The target was shikimate kinase from Lachnospiraceae, an enzyme that phosphorylates shikimate on the route to aromatic amino acids. Its binding site spanned several helices and loops, where nonpolar patches lay among charged side chains.

Target sequence: MQIYLIGFMGTGKTSTGEALSKLTGRELFDTDDLIVSQERKSITEIFKESGEEGFREIETGVFKKLSEKQGNSIISCGGGAPLREKNVSYMKKNGTVVRLTATAETVYDRVKGDTLRPLLQAKDPLERIKTLMNQREEAYSAAADITVETDDKTPEEVAAIICESLTK

Starting design, a helical minibinder of 86 residues: MPSEEEELREALRAAERRYRARPTKESGIELLLAIIDALDHRGKSNRLVDRIFEDAMELNKKGGASPAEMERLRAYYEILQDIYRQ

In silico complex, binder last:
């Protein structure tokens, strides 16, 4: 039974996936890395050659292949993956979909890091984050079997919550 | 008074000049965000533009950029440039 991690940027999918891998002994895969390995092309090369639609078809193909395997891996999904219902259908065929959430303010605080200068040049990046999060809310909510809030939690704490939820 | 389009175009040109003069993580992310703002104004934003925004934000939180990350910034700029000039 796979664990599929979904969520908006800055919700800690990578760090939580690593913590969950350590806690459970499960191997961690990233769907963008799987795409790159399969296509032998960078994500940017795929976009330049085949556009967004070509990328989406390749991505769906990766989820189809994952759905056909027995296993207990952790799959960190690209942020756009849950927006296509077919991808979610493949995830649920052999796994549990775990959504990581955070407030827009938490996401912004996380991504501004040690340098604010590029963000100060942008036209209200917090509002763009809010807009994108709102646009994706329905798809992410519909996809999720389990939702875990990451605000004010370490990746290790989030991983522990995921494990507890999976045993219930 | 300059229109919003004129302001965005000037901001984009300024960001392009800064990046060309000194291609750094900071100037590259600044350039990506400037062209994304301009694309939004033209109604040309899409999922690819959204993904590039998200990747730029994730890179911004890091304390530096690898050569591979710098190449990715350049590739993203080229992609957005092609969309912008269509």
């Amino acid at each position: 039974m796979q664990i599929y991690l979904i969520g908006f940027m800055g919700t800690g999918k990578t760090s939580t996936g690593e913590a969950l891998s350590k806690l459970t002994g499960r191997e961690l895969f990233d769907t963008d890395d799987l795409i790159v390995s399969q296509e032998r092309k960078s994500i940017t090369e795929i976009f330049k050659e085949s556009g967004e639609e070509g990328f989406r078809e390749i991505e769906t193909g990766v989820f189809k292949k994952l759905s056909e395997k027995q296993g207990n891996s952790i799959i960190s999904c690209g942020g756009g993956a849950p927006l296509r219902e077919k991808n979610v259908s493949y995830m649920k065929k052999n796994g549990t979909v775990v959504r990581l959430t955070a407030t827009a303010e938490t996401v912004y605080d996380r991504v501004k890091g040690d340098t604010l200068r590029p963000l100060l040049q942008a036209k209200d990046p917090l509002e763009r984050i809010k807009t994108l999060m709102n646009q994706r809310e329905e798809a992410y909510s519909a996809a999720a079997d389990i939702t875990v809030e990451t605000d004010d939690k370490t990746p290790e704490e989030v991983a522990a919550i995921i494990c507890e939820s999976l045993t219930k | 008074m300059p229109s919003e389009e004129e302001e965005l175009r000037e901001a984009l040109r300024a960001a392009e000049r800064r990046y060309r003069a000194r291609p750094t993580k900071e100037s590259g992310i600044e350039l990506l965000l400037a062209i994304i703002d301009a694309l939004d104004h033209r109604g040309k934003s899409n999922r690819l533009v959204d993904r590039i925004f998200e990747d730029a934000m994730e890179l911004n939180k890091k304390g530096g950029a690898s050569p591979a990350e710098m190449e990715r910034l350049r590739a993203y700029y080229e992609i957005l440039q092609d969309i912008y000039r269509q």

Every structure and every effect on binding described here was computed, not measured.

The binder's third helix ran through the site, setting F53 and M57 against target M9, while its second and fourth helices supplied flanking contacts. Each variant was built from the best design so far, initially the starting design, and compared with it. All replacements were in the binder.

## Variant 1: L33D

For L33D, the predicted outcome was a large loss of affinity. L33, on the second helix, had rested against target P118, L119 and A122, and with aspartate there the binder could not be placed reliably. A charge probably fitted poorly on this nonpolar patch, which offered little to compensate for shedding water.

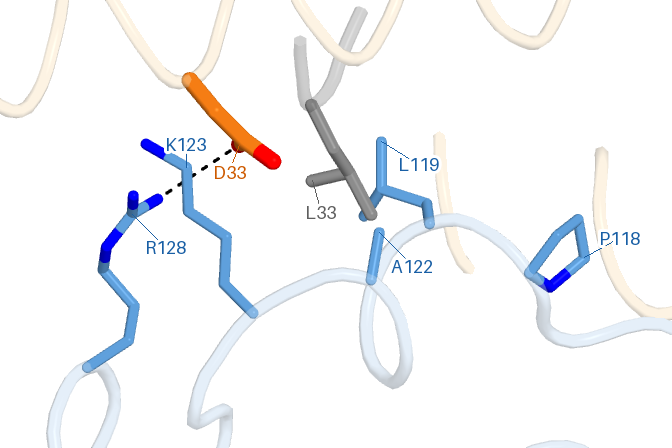
L33D near target P118, L119 and A122, with the old side chain gray, the new one orange and target residues blue. Only one of the repeated predictions is pictured each time, with dashes for its possible hydrogen bonds; some don't hold up in repeat predictions, and the text doesn't count them.

## Variant 2: E4A, R47G, R51N, E54I

When E4A, R47G, R51N and E54I were modeled together, the complex was strongly destabilized. The salt bridges from E4 to target K123, R51 to target D32 and E54 to target R136 disappeared. I54 lay against target F8 and M9, but G47 and N51 only grazed the surface, and the binder shifted, losing second-helix contacts. Lost charge pairing was a plausible cause, though no single replacement could be blamed.

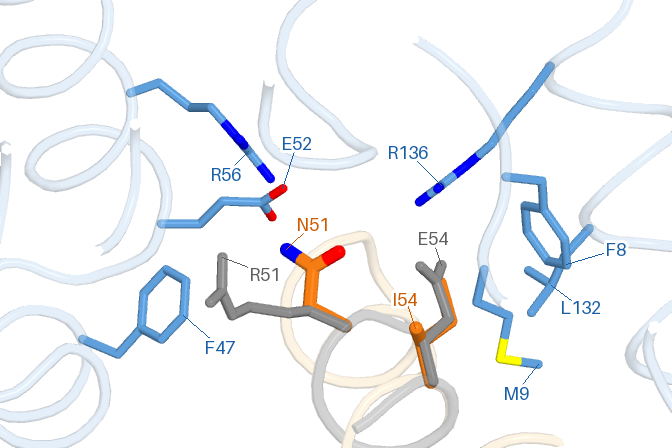
E54I and R51N with target F8, M9, F47 and R136.

## Variant 3: E26D, E30A, I36W, D40V

With E26D, E30A, I36W and D40V, predicted binding deteriorated sharply. The shorter D26 lost the salt bridge to target R117, A30 left target Q121, and V40 could not pair with target R128. W36 did reach target R128 and L132, and new salt bridges formed as the binder moved, but these apparently failed to make up for the disruption along the second helix.

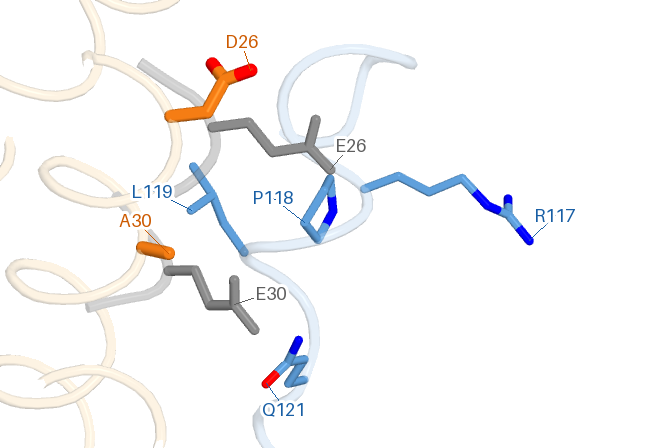
E26D and E30A with target R117, P118, L119 and Q121.

## Variant 4: F53R

The F53R variant looked, in the model, like a far worse binder than the best design so far. The phenyl ring had nestled among target M9, R128, I129 and L132, whereas arginine yielded no dependable bound arrangement. A positive charge was probably ill suited to this largely nonpolar pocket, especially beside target R128.

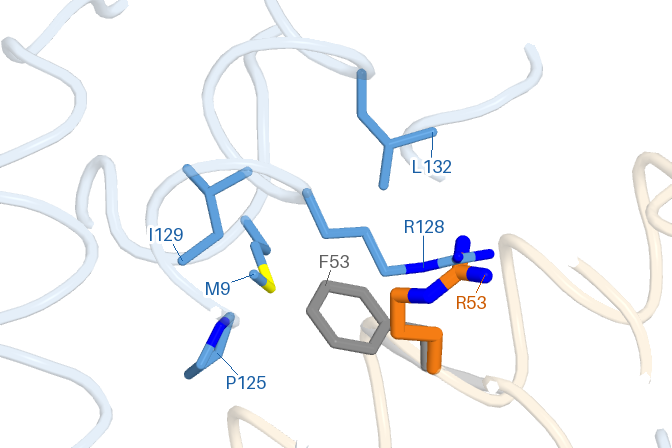
F53R, overlaid on the earlier design's pose, among target M9, R128, I129 and L132.

## Variant 5: E26W, D40Q, E54Q, A75E

The combination of E26W, D40Q, E54Q and A75E was predicted to give a much looser binder. W26, Q40 and Q54 still touched the target, but the salt bridges to its R117, R128 and R136 were gone. E75 gained one with target K48, while binder N60 and Y76 lost contacts. The result suggested that neutral side chains were poor substitutes for acids facing these arginines, although none was tested alone.

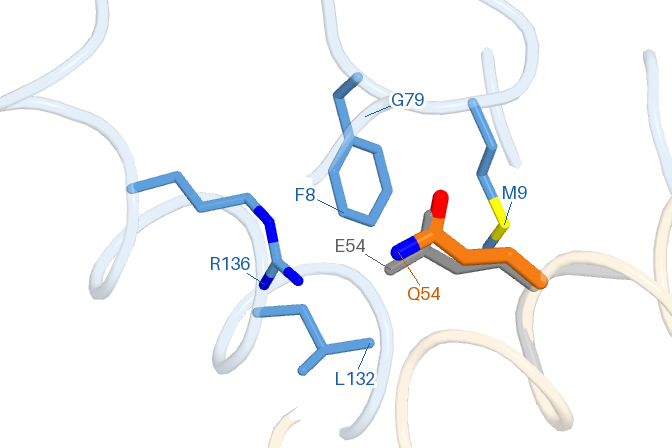
E54Q with target F8, M9 and R136.

## Variant 6: R18L, L48I, E54D, N60Q

For R18L, L48I, E54D and N60Q, the calculation indicated a large drop in affinity. R18 had only brushed target Q121, but L48 had met target F47, E54 had paired with target R136, and N60 had hydrogen-bonded to the target backbone at V111 and T115. No trustworthy complex emerged, leaving the cause uncertain. Polar contacts depend on reach, so even conservative changes in length may have mattered.

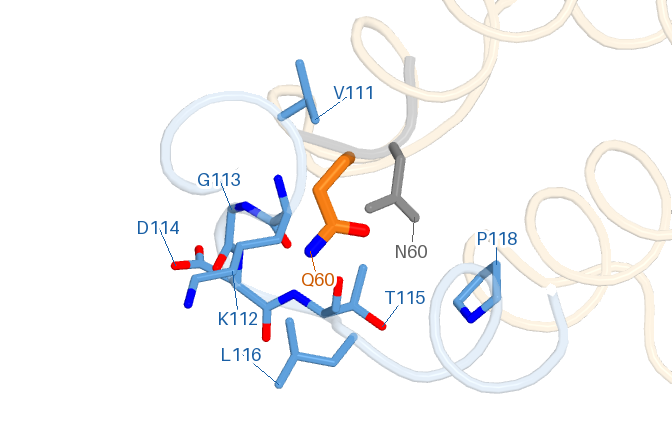
N60Q, overlaid on the earlier design's pose, beside target V111, K112 and T115.

## Variant 7: L33R, R47H, A75L, E78Y

Modeling L33R, R47H, A75L and E78Y greatly destabilized the complex. The binder's position became too uncertain to assign new contacts. L33R again put a charge where leucine had met the patch around target P118, and E78Y removed the acid that had paired with target K48. Either could have contributed, as could the replacements facing target E52 and T44.

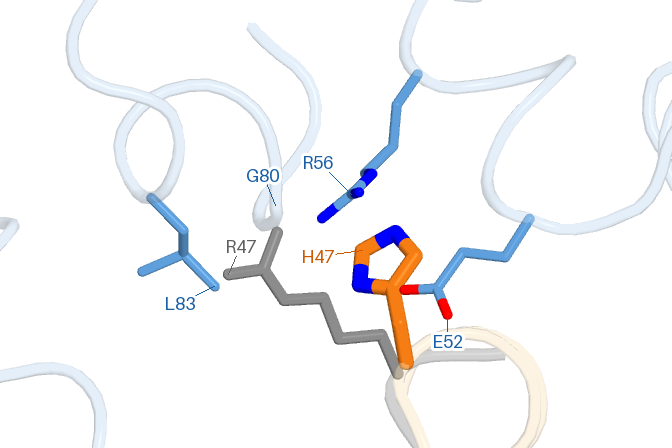
R47H, overlaid on the earlier design's pose, near target E52, R56 and L83.

## Variant 8: R47N, D50E, M57F, A75S

After R47N, D50E, M57F and A75S, computed binding was far weaker. D50 had paired with target R128, and M57 had fitted against target M9, V111 and L119. A longer acid or a rigid ring might have upset those fits, but without a credible bound structure their effects could not be separated from those of N47 and S75.

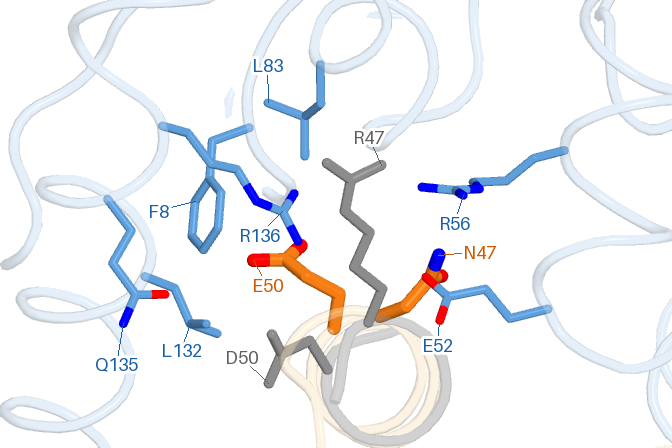
D50E and R47N, overlaid on the earlier design's pose, with target E52, R56, L132 and R136.

## Variant 9: M57W

The M57W variant appeared to be a much poorer binder in the prediction. Tryptophan kept contact with target M9 and V111, left L119, and reached target Y108, K112, L116 and P125. Meanwhile, binder I29, E30 and L33 lost their contacts with target P118 and Q121. The bulky ring seemed to have gained local contacts at the expense of the neighboring helix.

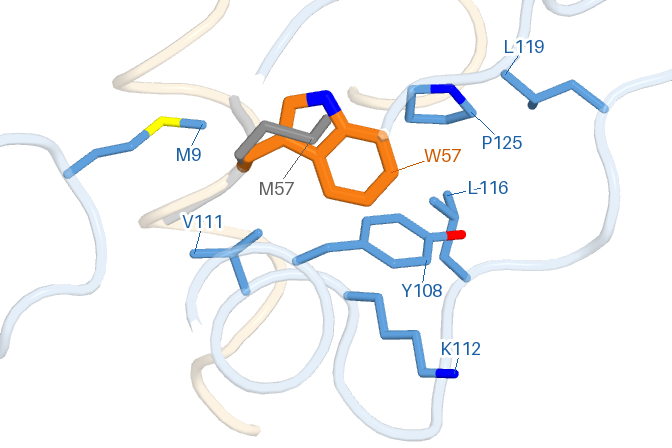
M57W among target M9, Y108, V111, L116 and P125.

## Variant 10: F53W

F53W gave a binder expected to be about as tight as the best design so far. Tryptophan preserved the contacts with target M9, R128, I129 and L132 and added target P125. The pocket apparently accommodated a larger aromatic ring without rewarding it, and F53 was retained.

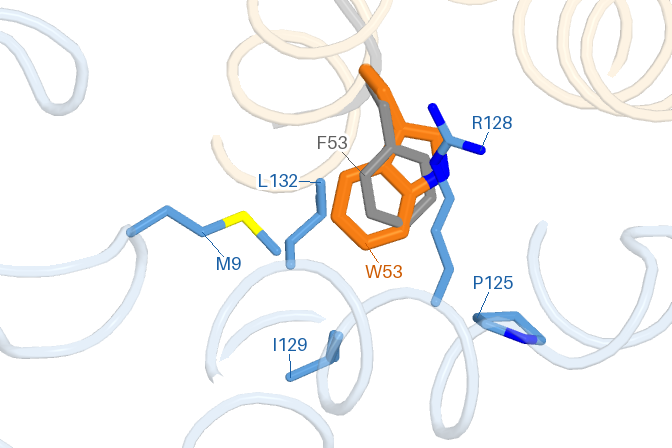
F53W among target M9, P125, R128, I129 and L132.

## Variant 11: R51Y

For R51Y, the predicted outcome was a gain of affinity. Arginine had formed a salt bridge with target D32 and leaned on target F47. Tyrosine hydrogen-bonded to the same aspartate while lying against target I43, F47 and F55, and binder I79 also reached target F47. The ring probably covered this nonpolar surface better while its hydroxyl kept a polar partner for the acid. R51Y was carried forward.

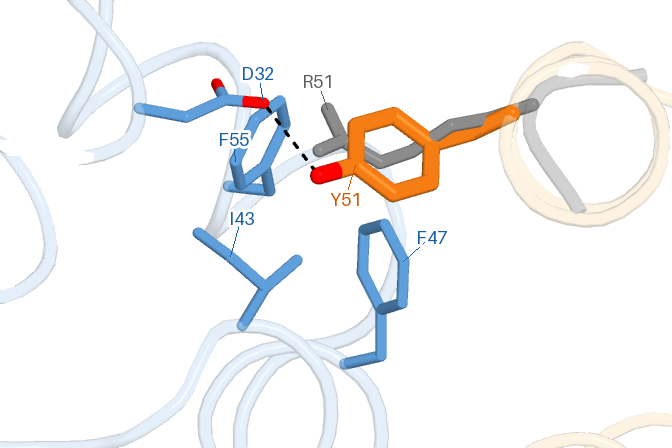
R51Y with target D32, I43, F47 and F55.

## Variant 12: S3T, D37N, R47Y, R72K

When S3T, D37N, R47Y and R72K were modeled, the complex was stabilized. Binder R47 had sat near the like charge of target R56. Y47 instead lay against target E52, F55, R56 and G80 and hydrogen-bonded to target E59, while binder L48, F53 and E54 picked up contacts.

T3 made no lasting contact, K72 only skimmed target T44, and N37 still touched target K123 but lost the hydrogen bond to its backbone. Binder S45 also lost its bond to target R128. R47Y was thus the likeliest contributor, though it was not isolated. All four replacements were carried forward.

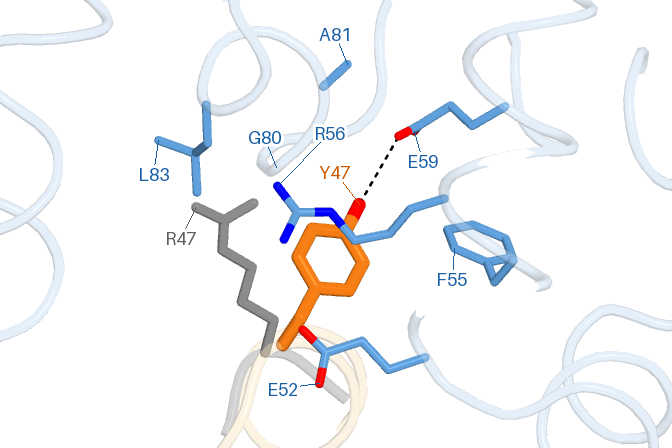
R47Y with target E52, F55, R56, E59 and G80.

## Variant 13: E7R

With E7R, predicted binding held roughly steady. Neither side chain at this first-helix position engaged the target consistently, which probably explained why reversing the charge mattered little. Binder N37 and F53 lost contact with target K123 and P125, respectively, at no evident cost. The replacement was not kept.

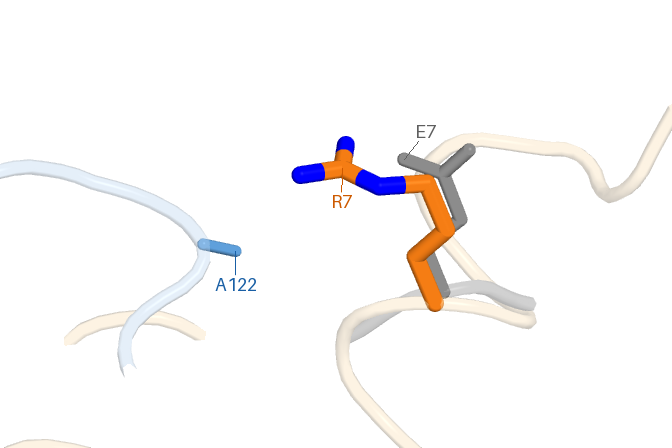
E7R shown with target A122.

## Variant 14: A11V, E26R, F53T, A75M

The variant carrying A11V, E26R, F53T and A75M looked like a far weaker binder in the model. Of the pocket that F53 had filled, the small T53 touched only target L132, and R26 brought a positive charge near target R117. V11 scarcely reached the target, and M75 remained against its T44. The emptied pocket and charge repulsion were both plausible causes.

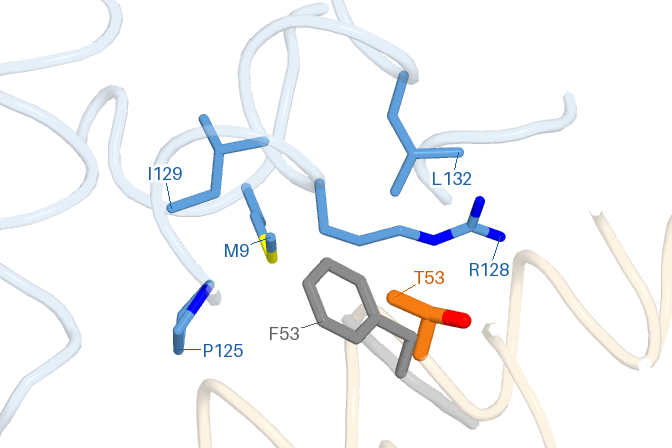
F53T with target M9, P125, R128, I129 and L132.

## Variant 15: L48A

L48A produced a binder predicted to hold the target about as tightly as the best design so far. Leucine had contacted target F47, G51 and E52. Alanine still touched target F47, and binder positions 47 and 48 gained backbone hydrogen bonds with target E52, perhaps offsetting the lost bulk. L48 was retained.

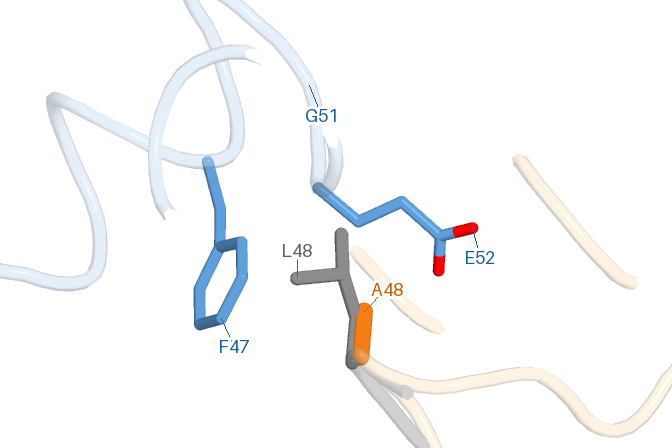
L48A with target F47, G51 and E52.

## The final design

The best design overall was variant 12, which carried S3T, D37N, R47Y, R51Y and R72K. It was predicted to bind far better than the starting design, and its interface was modeled with confidence.

Final sequence: MPTEEEELREALRAAERRYRARPTKESGIELLLAIINALDHRGKSNYLVDYIFEDAMELNKKGGASPAEMEKLRAYYEILQDIYRQ

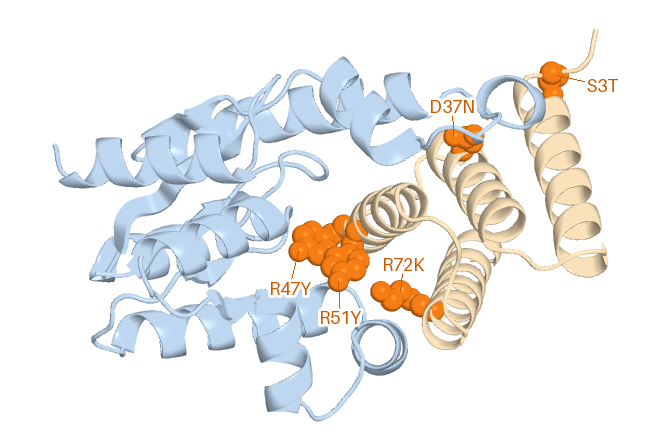
The whole final complex, with the target pale blue, the binder pale orange and side chains differing from the start as orange spheres.

The predictions favored an interface carried by the binder's third helix. Tyrosine suited position 51, and probably 47, combining ring packing with hydrogen bonds to target D32 and E59, respectively. Position 53 did best with phenylalanine or tryptophan, and position 57 with flexible methionine. Around this core, the favored designs kept leucine at 33, asparagine at 60 beside the target backbone, and acids at 40, 50, 54 and 78 facing target R128, R136 and K48, although these polar positions were changed only in combinations. Positions 7 and 48 tolerated the single replacements tried.

The predictions argued against a charge at binder position 33 or 53 and a bulky ring at 57. Less directly, they also argued against shrinking residue 53 or removing the acids that faced the target's arginines.